# Side-chain recognition between a minibinder and HDDC2

The target was the metazoan 5'-deoxynucleotidase HDDC2.

Target sequence: MTSNVTKLLEFMSKIGQLKRVKRTGWVLRRVQEPESVSDHMYRMAIMSMLLTPEKYPNIDKERCIKLALVHDMAECIVGDIAPADGISKEEKHKREQNAMSELGDLIADEETQKEIHGLWEEYEHQSSEEAKVVKDLDRFEMVLQAHEYEVQENRPGELQDFFDSTKGKFQHPGVQEWVDQLYSNRDKHLQTKSSHNPKKQKLDRTSNTQATDSESS

Starting binder sequence: MSAIRRDGPSSWTPELVDVFQRFSEENAPPGLPLPVDDDDETPEEEAEYLAFAARLDAALDEWERRNR

In silico complex, binder last:
């Protein structure tokens, strides 16, 4: 016989798997210590706390915190599904919906079960202004992380695809302001590394002469 | 799909990730960034991703067969 507390411990253990599910995008780019899904969700929740009433007067930031913590919960069961997996959006949605139902069945308190499921659906359908802000935070957390990896691993510009895929998609002025500053910081980092890069000096020599052949340094 | 790839890219060997990266550089659809999972894709973009994924899966199967 399975008690309600035994089921809650199973729920907690399943959620704990988010600490071990690596974010697929970083794995595919050979990031040395890729963040987990829970790492990503946690930082989004903290970013939600930074939404000020003056910039976001009609946004319930406490709801944004909950949305950040719930939106990827299904990944503890289905993993971080990426384009390289060849799974359609419809099939991904079905797998995630089934995972959320499995998680919810472990929660005896119906009010809590409905809240968690409802938050997941709210994000999935982008059905509130809070969900739309959290989508901006999802994109922003990703590009912030990409820049941090470029700096930490001395890989300037190598994660450009993550910036290209989100360009022009940030909808909220407060997040756009953060993005603009991030882009400025990244541009400065790229310029500094380019100025000290031996390839830049070698490239200048090559453009001045036809010595592209056997002469190496 | 081979057993190694069944659990998704987070379980791939570094060698398999290298094959993915080389294949993507040579064969990714023009103007379509990879590998971002963003549910904003248009139906046309999704179709291109799925077609790319099918070719990728075949290339990874062939590589694993040669290097088993």
């Amino acid at each position: 016989m399975t008690s309600n507390v035994t089921k809650l411990l199973e729920f907690m253990s399943k959620i704990g798997q988010l600490k071990r599910v690596k974010r697929t995008g970083w794995v595919l780019r050979r990031v040395q210590e890729p963040e987990s899904v829970s790492d990503h969700m946690y930082r989004m929740a903290i970013m939600s706390m930074l939404l000020t009433p003056e910039k976001y007067p009609n946004i319930d930031k406490e709801r944004c915190i909950k949305l950040a913590l719930v939106h990827d919960m299904a990944e503890c069961i289905v993993g971080d599904i990426a384009p390289a997996d060849g799974i359609s959006k419809e099939e991904k949605h079905k797998r995630e919906q089934n995972a959320m139902s499995e998680l919810g069945d472990l929660i005896a308190d119906e009010e809590t079960q409905k809240e968690i499921h409802g938050l997941w659906e709210e994000y999935e359908h982008q059905s509130s202004e809070e969900a739309k802000v959290v989508k901006d935070l999802d994109r922003f957390e990703m590009v912030l992380q990409a820049h941090e990896y470029e700096v930490q691993e001395n890989r300037p510009g190598e994660l450009q695809d993550f910036f290209d895929s989100t360009k022009g998609k940030f909808q909220h002025p407060g997040v756009q302001e953060w993005v603009d500053q991030l882009y400025s910081n990244r541009d400065k980092h790229l310029q500094t590394k380019s100025s000290h890069n031996p390839k830049k000096q070698k490239l200048d020599r090559t453009s001045n002469t036809q010595a592209t052949d056997s002469e190496s340094s | 799909m081979s057993a190694i790839r069944r659990d998704g890219p987070s379980s791939w060997t570094p060698e398999l990730v290298d094959v993915f990266q080389r294949f993507s550089e040579e064969n990714a659809p023009p103007g379509l960034p990879l590998p971002v999972d963003d549910d904003d894709e248009t139906p046309e973009e999704e179709a291109e991703y799925l077609a790319f994924a099918a070719r990728l899966d075949a290339a990874l199967d062939e590589w694993e067969r040669r290097n088993r």

All structures and effects described here were predicted by computation, and none was tested in an experiment.

## The central loop and the first helix

The first mutant carried V36H, in the binder's central loop, where Val36 lay against the target's Met142 and Phe162. The edit left an equally good binder in the prediction. Histidine stayed beside Met142 and exchanged Phe162 for the target's Ser165, which suggested some tolerance at this site. The starting sequence remained the working design.

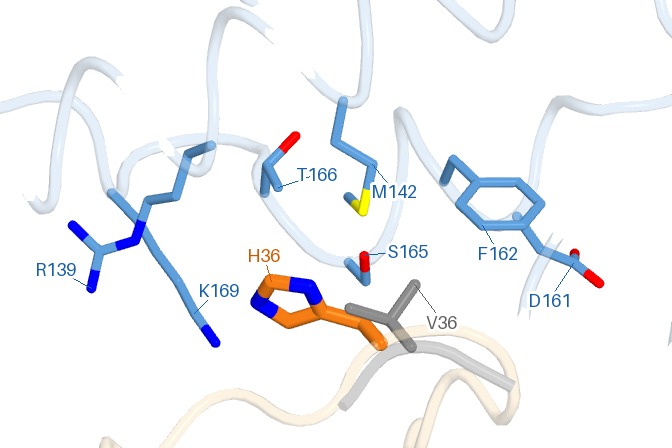
V36H near the target's Met142, Phe162 and Ser165, with the old side chain gray, the new one orange and target residues blue. These views use one predicted model apiece and draw its polar contacts as dashes; a bond that most other predictions lack is treated as absent in the text.

F20Q replaced a phenylalanine of the first helix that rested on the target's Leu28. It seemed to leave predicted affinity lower. The mutant could not be placed reliably on the target, but a polar amide was probably a poor substitute for an aromatic ring against leucine.

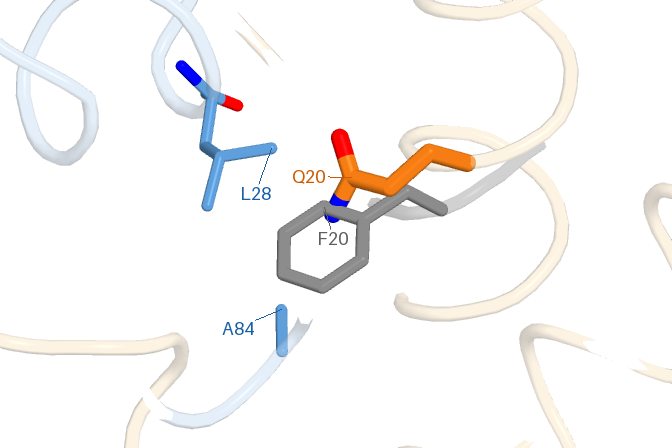
F20Q beside the target's Leu28 and Ala84.

Q21Y altered the next binder residue, a glutamine that hydrogen-bonded to the backbone of the target's Leu28 and touched Arg30. The computed change in binding was negligible. Tyrosine gave up the hydrogen bond and lay along the target's Arg29 and Arg30, perhaps an even trade. The central loop also gained contacts, but the edit was not kept.

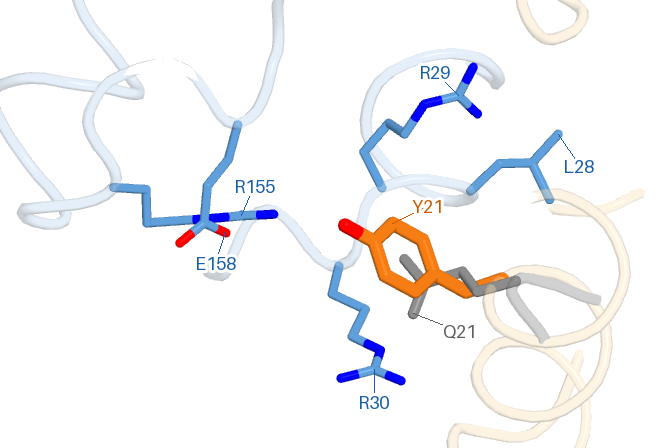
Q21Y with the target's Leu28, Arg29 and Arg30.

Q21Y was then paired with V36I, which enlarged the valine facing the target's Met142 and Phe162. The pair left a binder predicted to be as good as the working design. Tyr21 touched the target's Arg30, while Ile36 kept both of valine's partners and added Ser165. The extra contact brought no evident benefit in this combination.

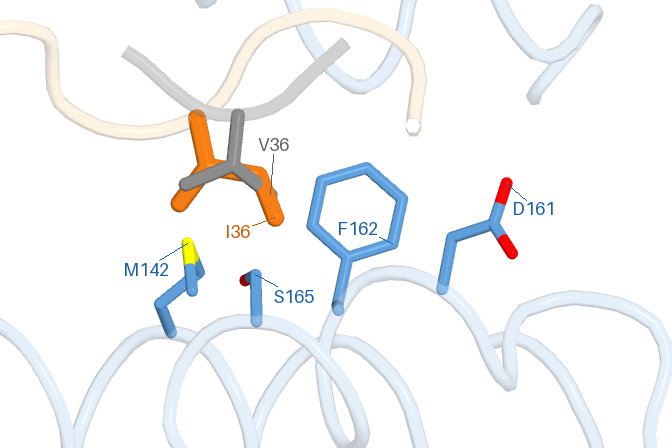
V36I among the target's Met142, Phe162 and Ser165.

D37S removed a charge from the central loop, where Asp37 had no lasting contact with the target. Modelled affinity appeared to stay where it was. Serine found no regular partner either, a plausible reason for the indifference, and the aspartate stayed.

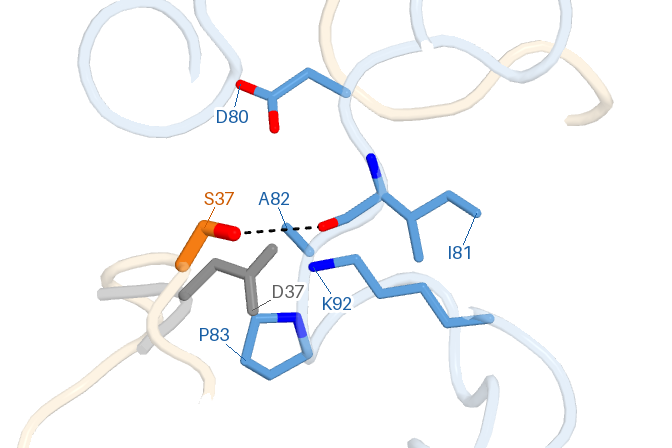
D37S near the target's Ala82, Pro83 and Lys92.

## The second helix

E46D shortened a glutamate that lay against the target's Lys89 and hydrogen-bonded to its backbone. The predicted effect on binding was a decrease. No dependable structure of the complex emerged. Since the charge was unchanged, reach may have mattered, as may aspartate's lower tendency to form a helix.

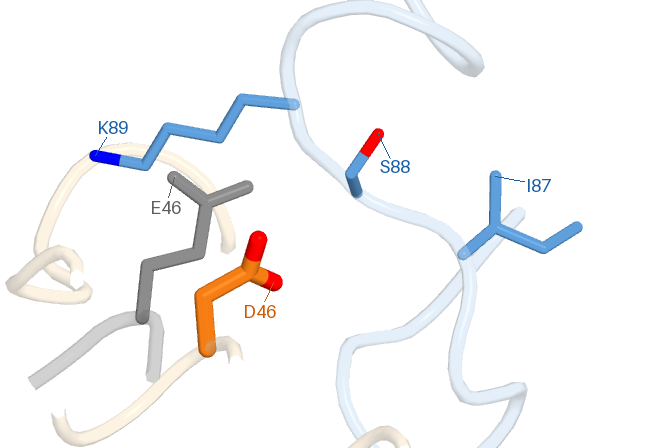
E46D beside the target's Ile87, Ser88 and Lys89.

A53L enlarged an alanine that only grazed the target's Pro83, Ala84 and Gly86. It left a weaker binder in the model. The new contacts were uncertain, but leucine may have been too bulky for the place where the helix passed this stretch of the target.

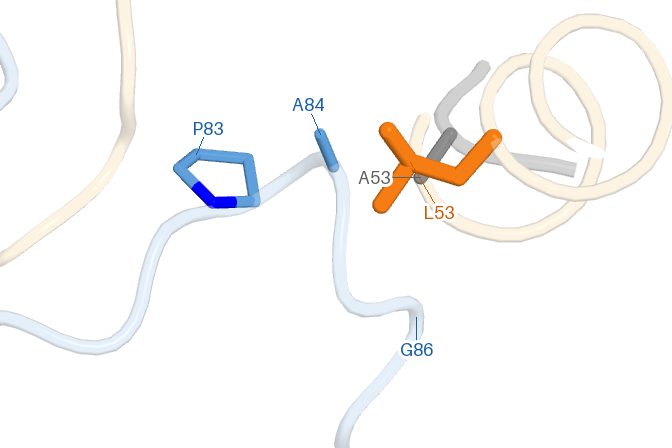
A53L facing the target's Pro83, Ala84 and Gly86.

## The loops and their flanking helices

P35L replaced a proline of the central loop that touched the target's Phe162. It appeared to leave predicted affinity higher, and this mutant became the working design. Leu35 kept that partner and also reached the target's Leu28 and Arg29. Either broader nonpolar contact or release of the backbone from the proline ring could have accounted for the gain.

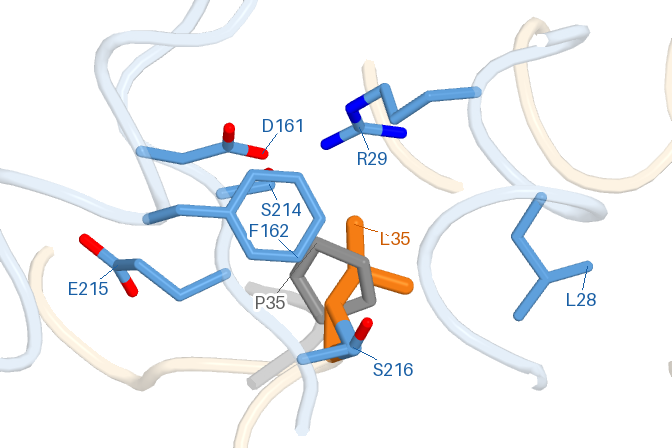
P35L with the target's Leu28, Arg29 and Phe162.

F20Y and V36M came together. In the working design, Phe20 touched the target's Leu28 and Ala84, and Val36 its Met142, Phe162 and Ser165. The computed result was a loss of binding strength. Tyr20 kept the same partners, while Met36 traded Ser165 for the target's Arg23, Gly25 and Trp26. The binder shifted, losing salt bridges to the target's Lys92 and Lys169 and gaining one to Lys135. The long methionine may have displaced the loop, or the tyrosine hydroxyl may have suited its nonpolar surroundings poorly.

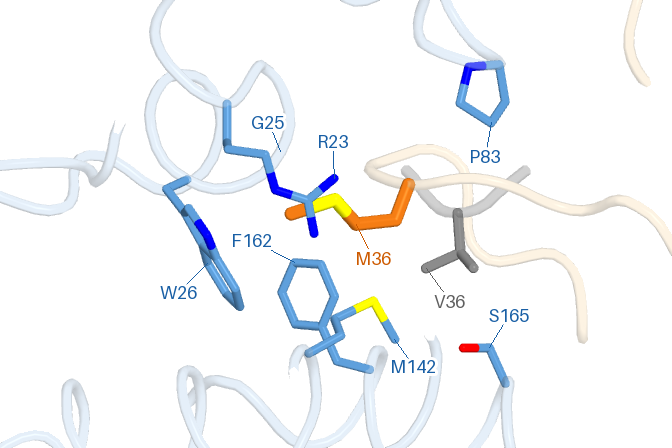
V36M among the target's Arg23, Gly25, Trp26, Met142 and Phe162.

The next mutant combined D39A with A53L. The binder's Asp39 had formed a salt bridge to the target's Lys135 and a backbone hydrogen bond to Lys89, while Ala53 skimmed the target's Ala84, Asp85 and Gly86. These edits left a binder expected to be weaker. Its position on the target was unresolved. A53L had already been unfavorable alone, so the cost of removing the aspartate, if any, remained unknown.

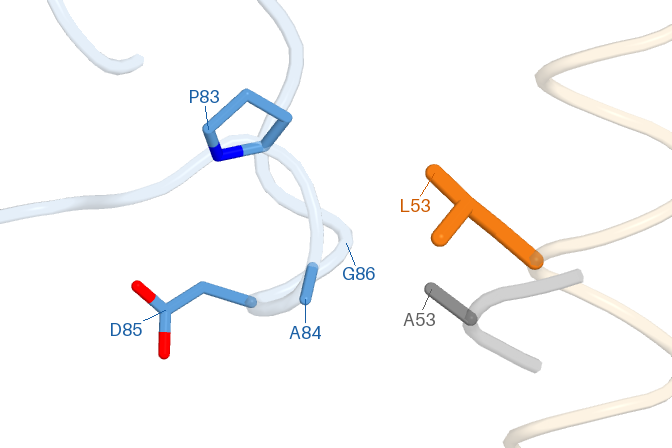
A53L near the target's Ala84, Asp85 and Gly86.

L35G removed the side chain that spanned the target's Leu28, Arg29 and Phe162. Predicted affinity seemed to remain about the same, and leucine was retained. Glycine lost those contacts but formed a hydrogen bond between its backbone and that of the target's Gly25. This bond may have compensated, or the earlier gain may have come mainly from removing proline.

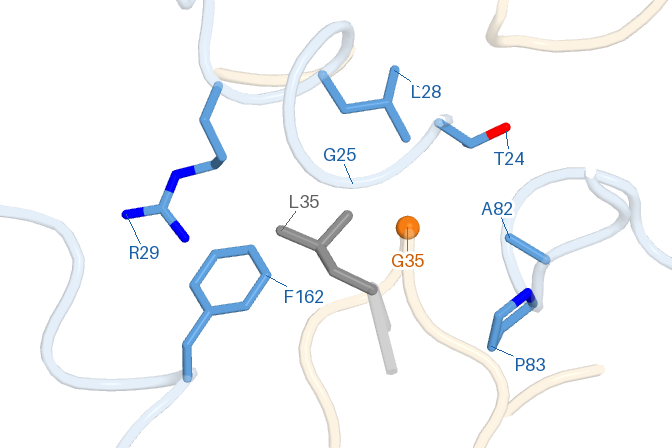
L35G with the target's Gly25, Leu28, Arg29 and Phe162.

P9S was tried with V36I. Pro9, in the binder's N-terminal loop, touched the target's Thr24, Leu28 and Asp85, and Val36 still met its Met142, Phe162 and Ser165. The predicted change in binding was an increase, and both edits entered the working design. Ser9 made no persistent contact, and Ile36 held Met142 and Phe162. The binder moved so that its Trp12 touched the target's Ala84 and hydrogen-bonded to Asp85, while its Gln21 lost the bond to Leu28. Removing proline may have allowed this resettling, although neither edit was tested alone.

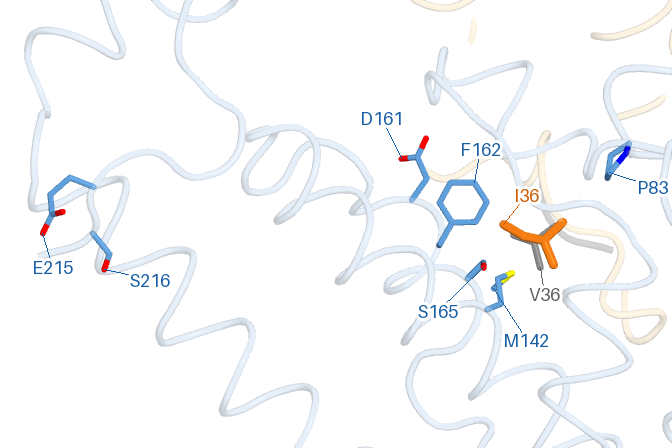
V36I beside the target's Pro83, Met142 and Phe162.

## Around the target's Pro83 and Lys89

I36V restored valine where isoleucine had met the target's Met142 and Phe162, and the accompanying E46G removed the glutamate bonded to the backbone of the target's Lys89. Together they left a weaker binder by prediction. Val36 kept both nonpolar partners, but Gly46 made no sustained contact, and the binder's Asp38 lost salt bridges to the target's Lys135 and Arg139. A need for glutamate at position 46 would agree with E46D, though the smaller residue at 36 could have contributed.

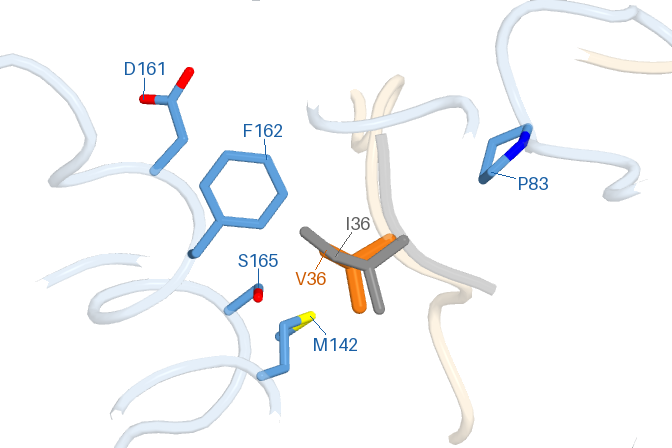
I36V near the target's Met142, Phe162 and Ser165.

Y49R replaced a tyrosine of the second helix that leaned on the target's Pro83. It seemed to leave computed affinity higher and was carried into the working design. Arg49 still lay against Pro83 and now hydrogen-bonded to the target's backbone at Pro83 and Ile87. The binder shifted, and its Asp39 gained a salt bridge to the target's Lys135. Arginine probably suited the site because its aliphatic stem could cover proline while its guanidinium group reached backbone carbonyls.

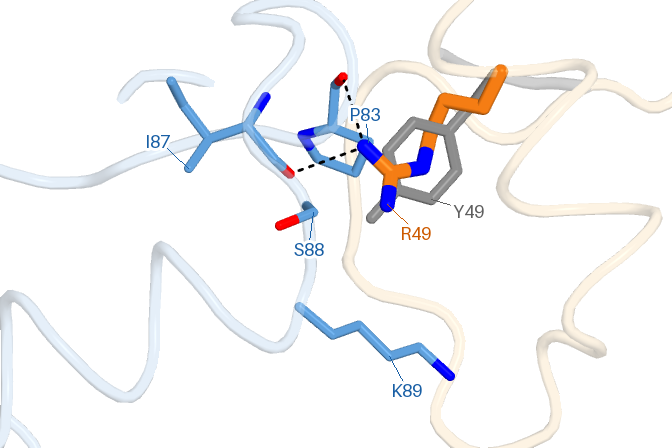
Y49R with the target's Pro83, Ile87, Ser88 and Lys89.

## Salt bridges and the face of the first helix

D18E lengthened an aspartate of the first helix that paired with the target's Arg30. The modelled change in binding was essentially nil. Glutamate formed the same salt bridge, suggesting that the flexible arginine could accommodate either length. Asp18 was retained.

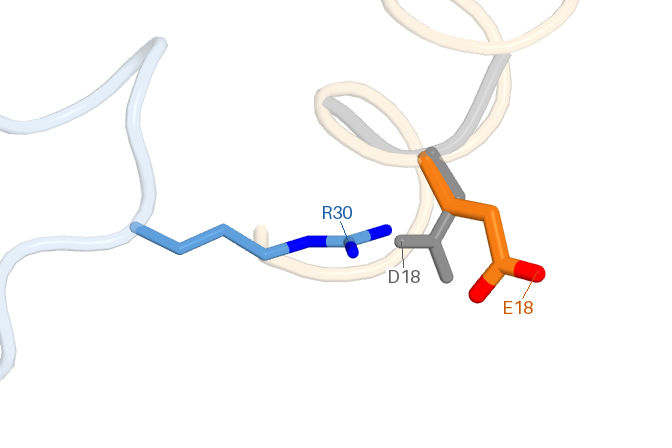
D18E opposite the target's Arg30.

E41A truncated a loop glutamate that engaged the target's Lys89 through a salt bridge, a backbone hydrogen bond and close packing. The edit left a binder of about equal predicted strength and was not adopted. Alanine scarcely reached the lysine, although the binder's Glu46 now lay against it. That contact may have compensated, or the original ion pair may have gained little over contact with water.

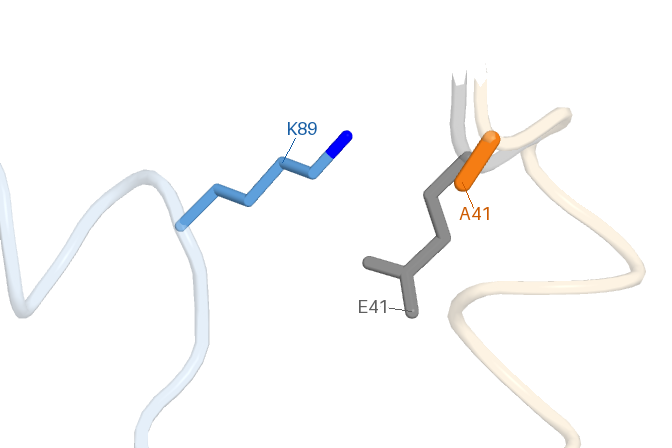
E41A beside the target's Lys89.

V17I and F20Y enlarged neighboring side chains on the first helix, where Val17 touched the target's Val27 and Leu28, and Phe20 its Leu28 and Ala84. The pair appeared to leave predicted affinity far lower. Ile17 added a contact with the target's Arg30, but Tyr20 lost Ala84, and the binder's Trp12 lost its hydrogen bond to the target's Asp85. Crowding or a poorly placed hydroxyl may have disturbed this face, though the contacts did not fully explain so large a fall. F20Y had now appeared in two unfavorable pairs, but never alone.

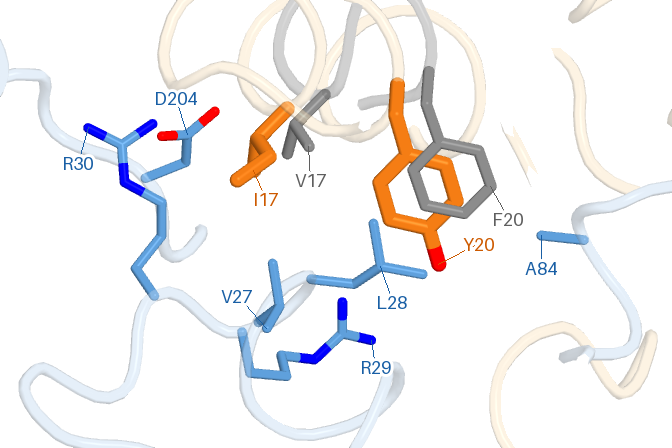
V17I and F20Y around the target's Val27, Leu28, Arg30 and Ala84.

## The interface as a whole

The best design carried P9S, P35L, V36I and Y49R, and was predicted to bind far better than the starting sequence.

Final binder sequence: MSAIRRDGSSSWTPELVDVFQRFSEENAPPGLPLLIDDDDETPEEEAERLAFAARLDAALDEWERRNR

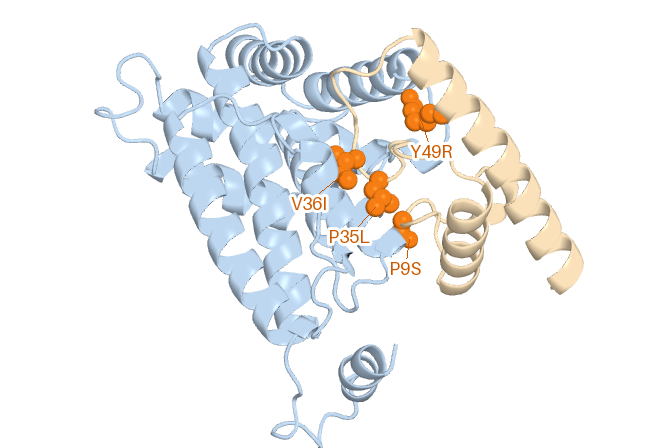
The final complex, with the target pale blue, the binder pale orange and the side chains that differ from the start as orange spheres.

The predictions favored a binder that covered the target's Leu28 with nonpolar side chains, here Trp12, Val17, Phe20 and Leu35, and met its Met142 and Phe162 with a compact hydrophobic residue at position 36. Isoleucine there was favored together with serine at position 9. Binder position 35 did better with leucine than with proline, and glycine served about as well as leucine.

Along the target's backbone from Pro83 to Lys89, the predictions favored long hydrogen-bonding side chains, the binder's Glu46 and Arg49. Its aspartates at 37 to 39 faced the target's Lys92, Lys135, Arg139 and Lys169, although their individual worth in the final design was not established, and the salt bridge from Glu41 appeared dispensable. The edits to avoid, by prediction, were glutamine at binder position 20, a shorter side chain at 46, a bulky leucine at 53, and tyrosine at 20 combined with either Met36 or Ile17.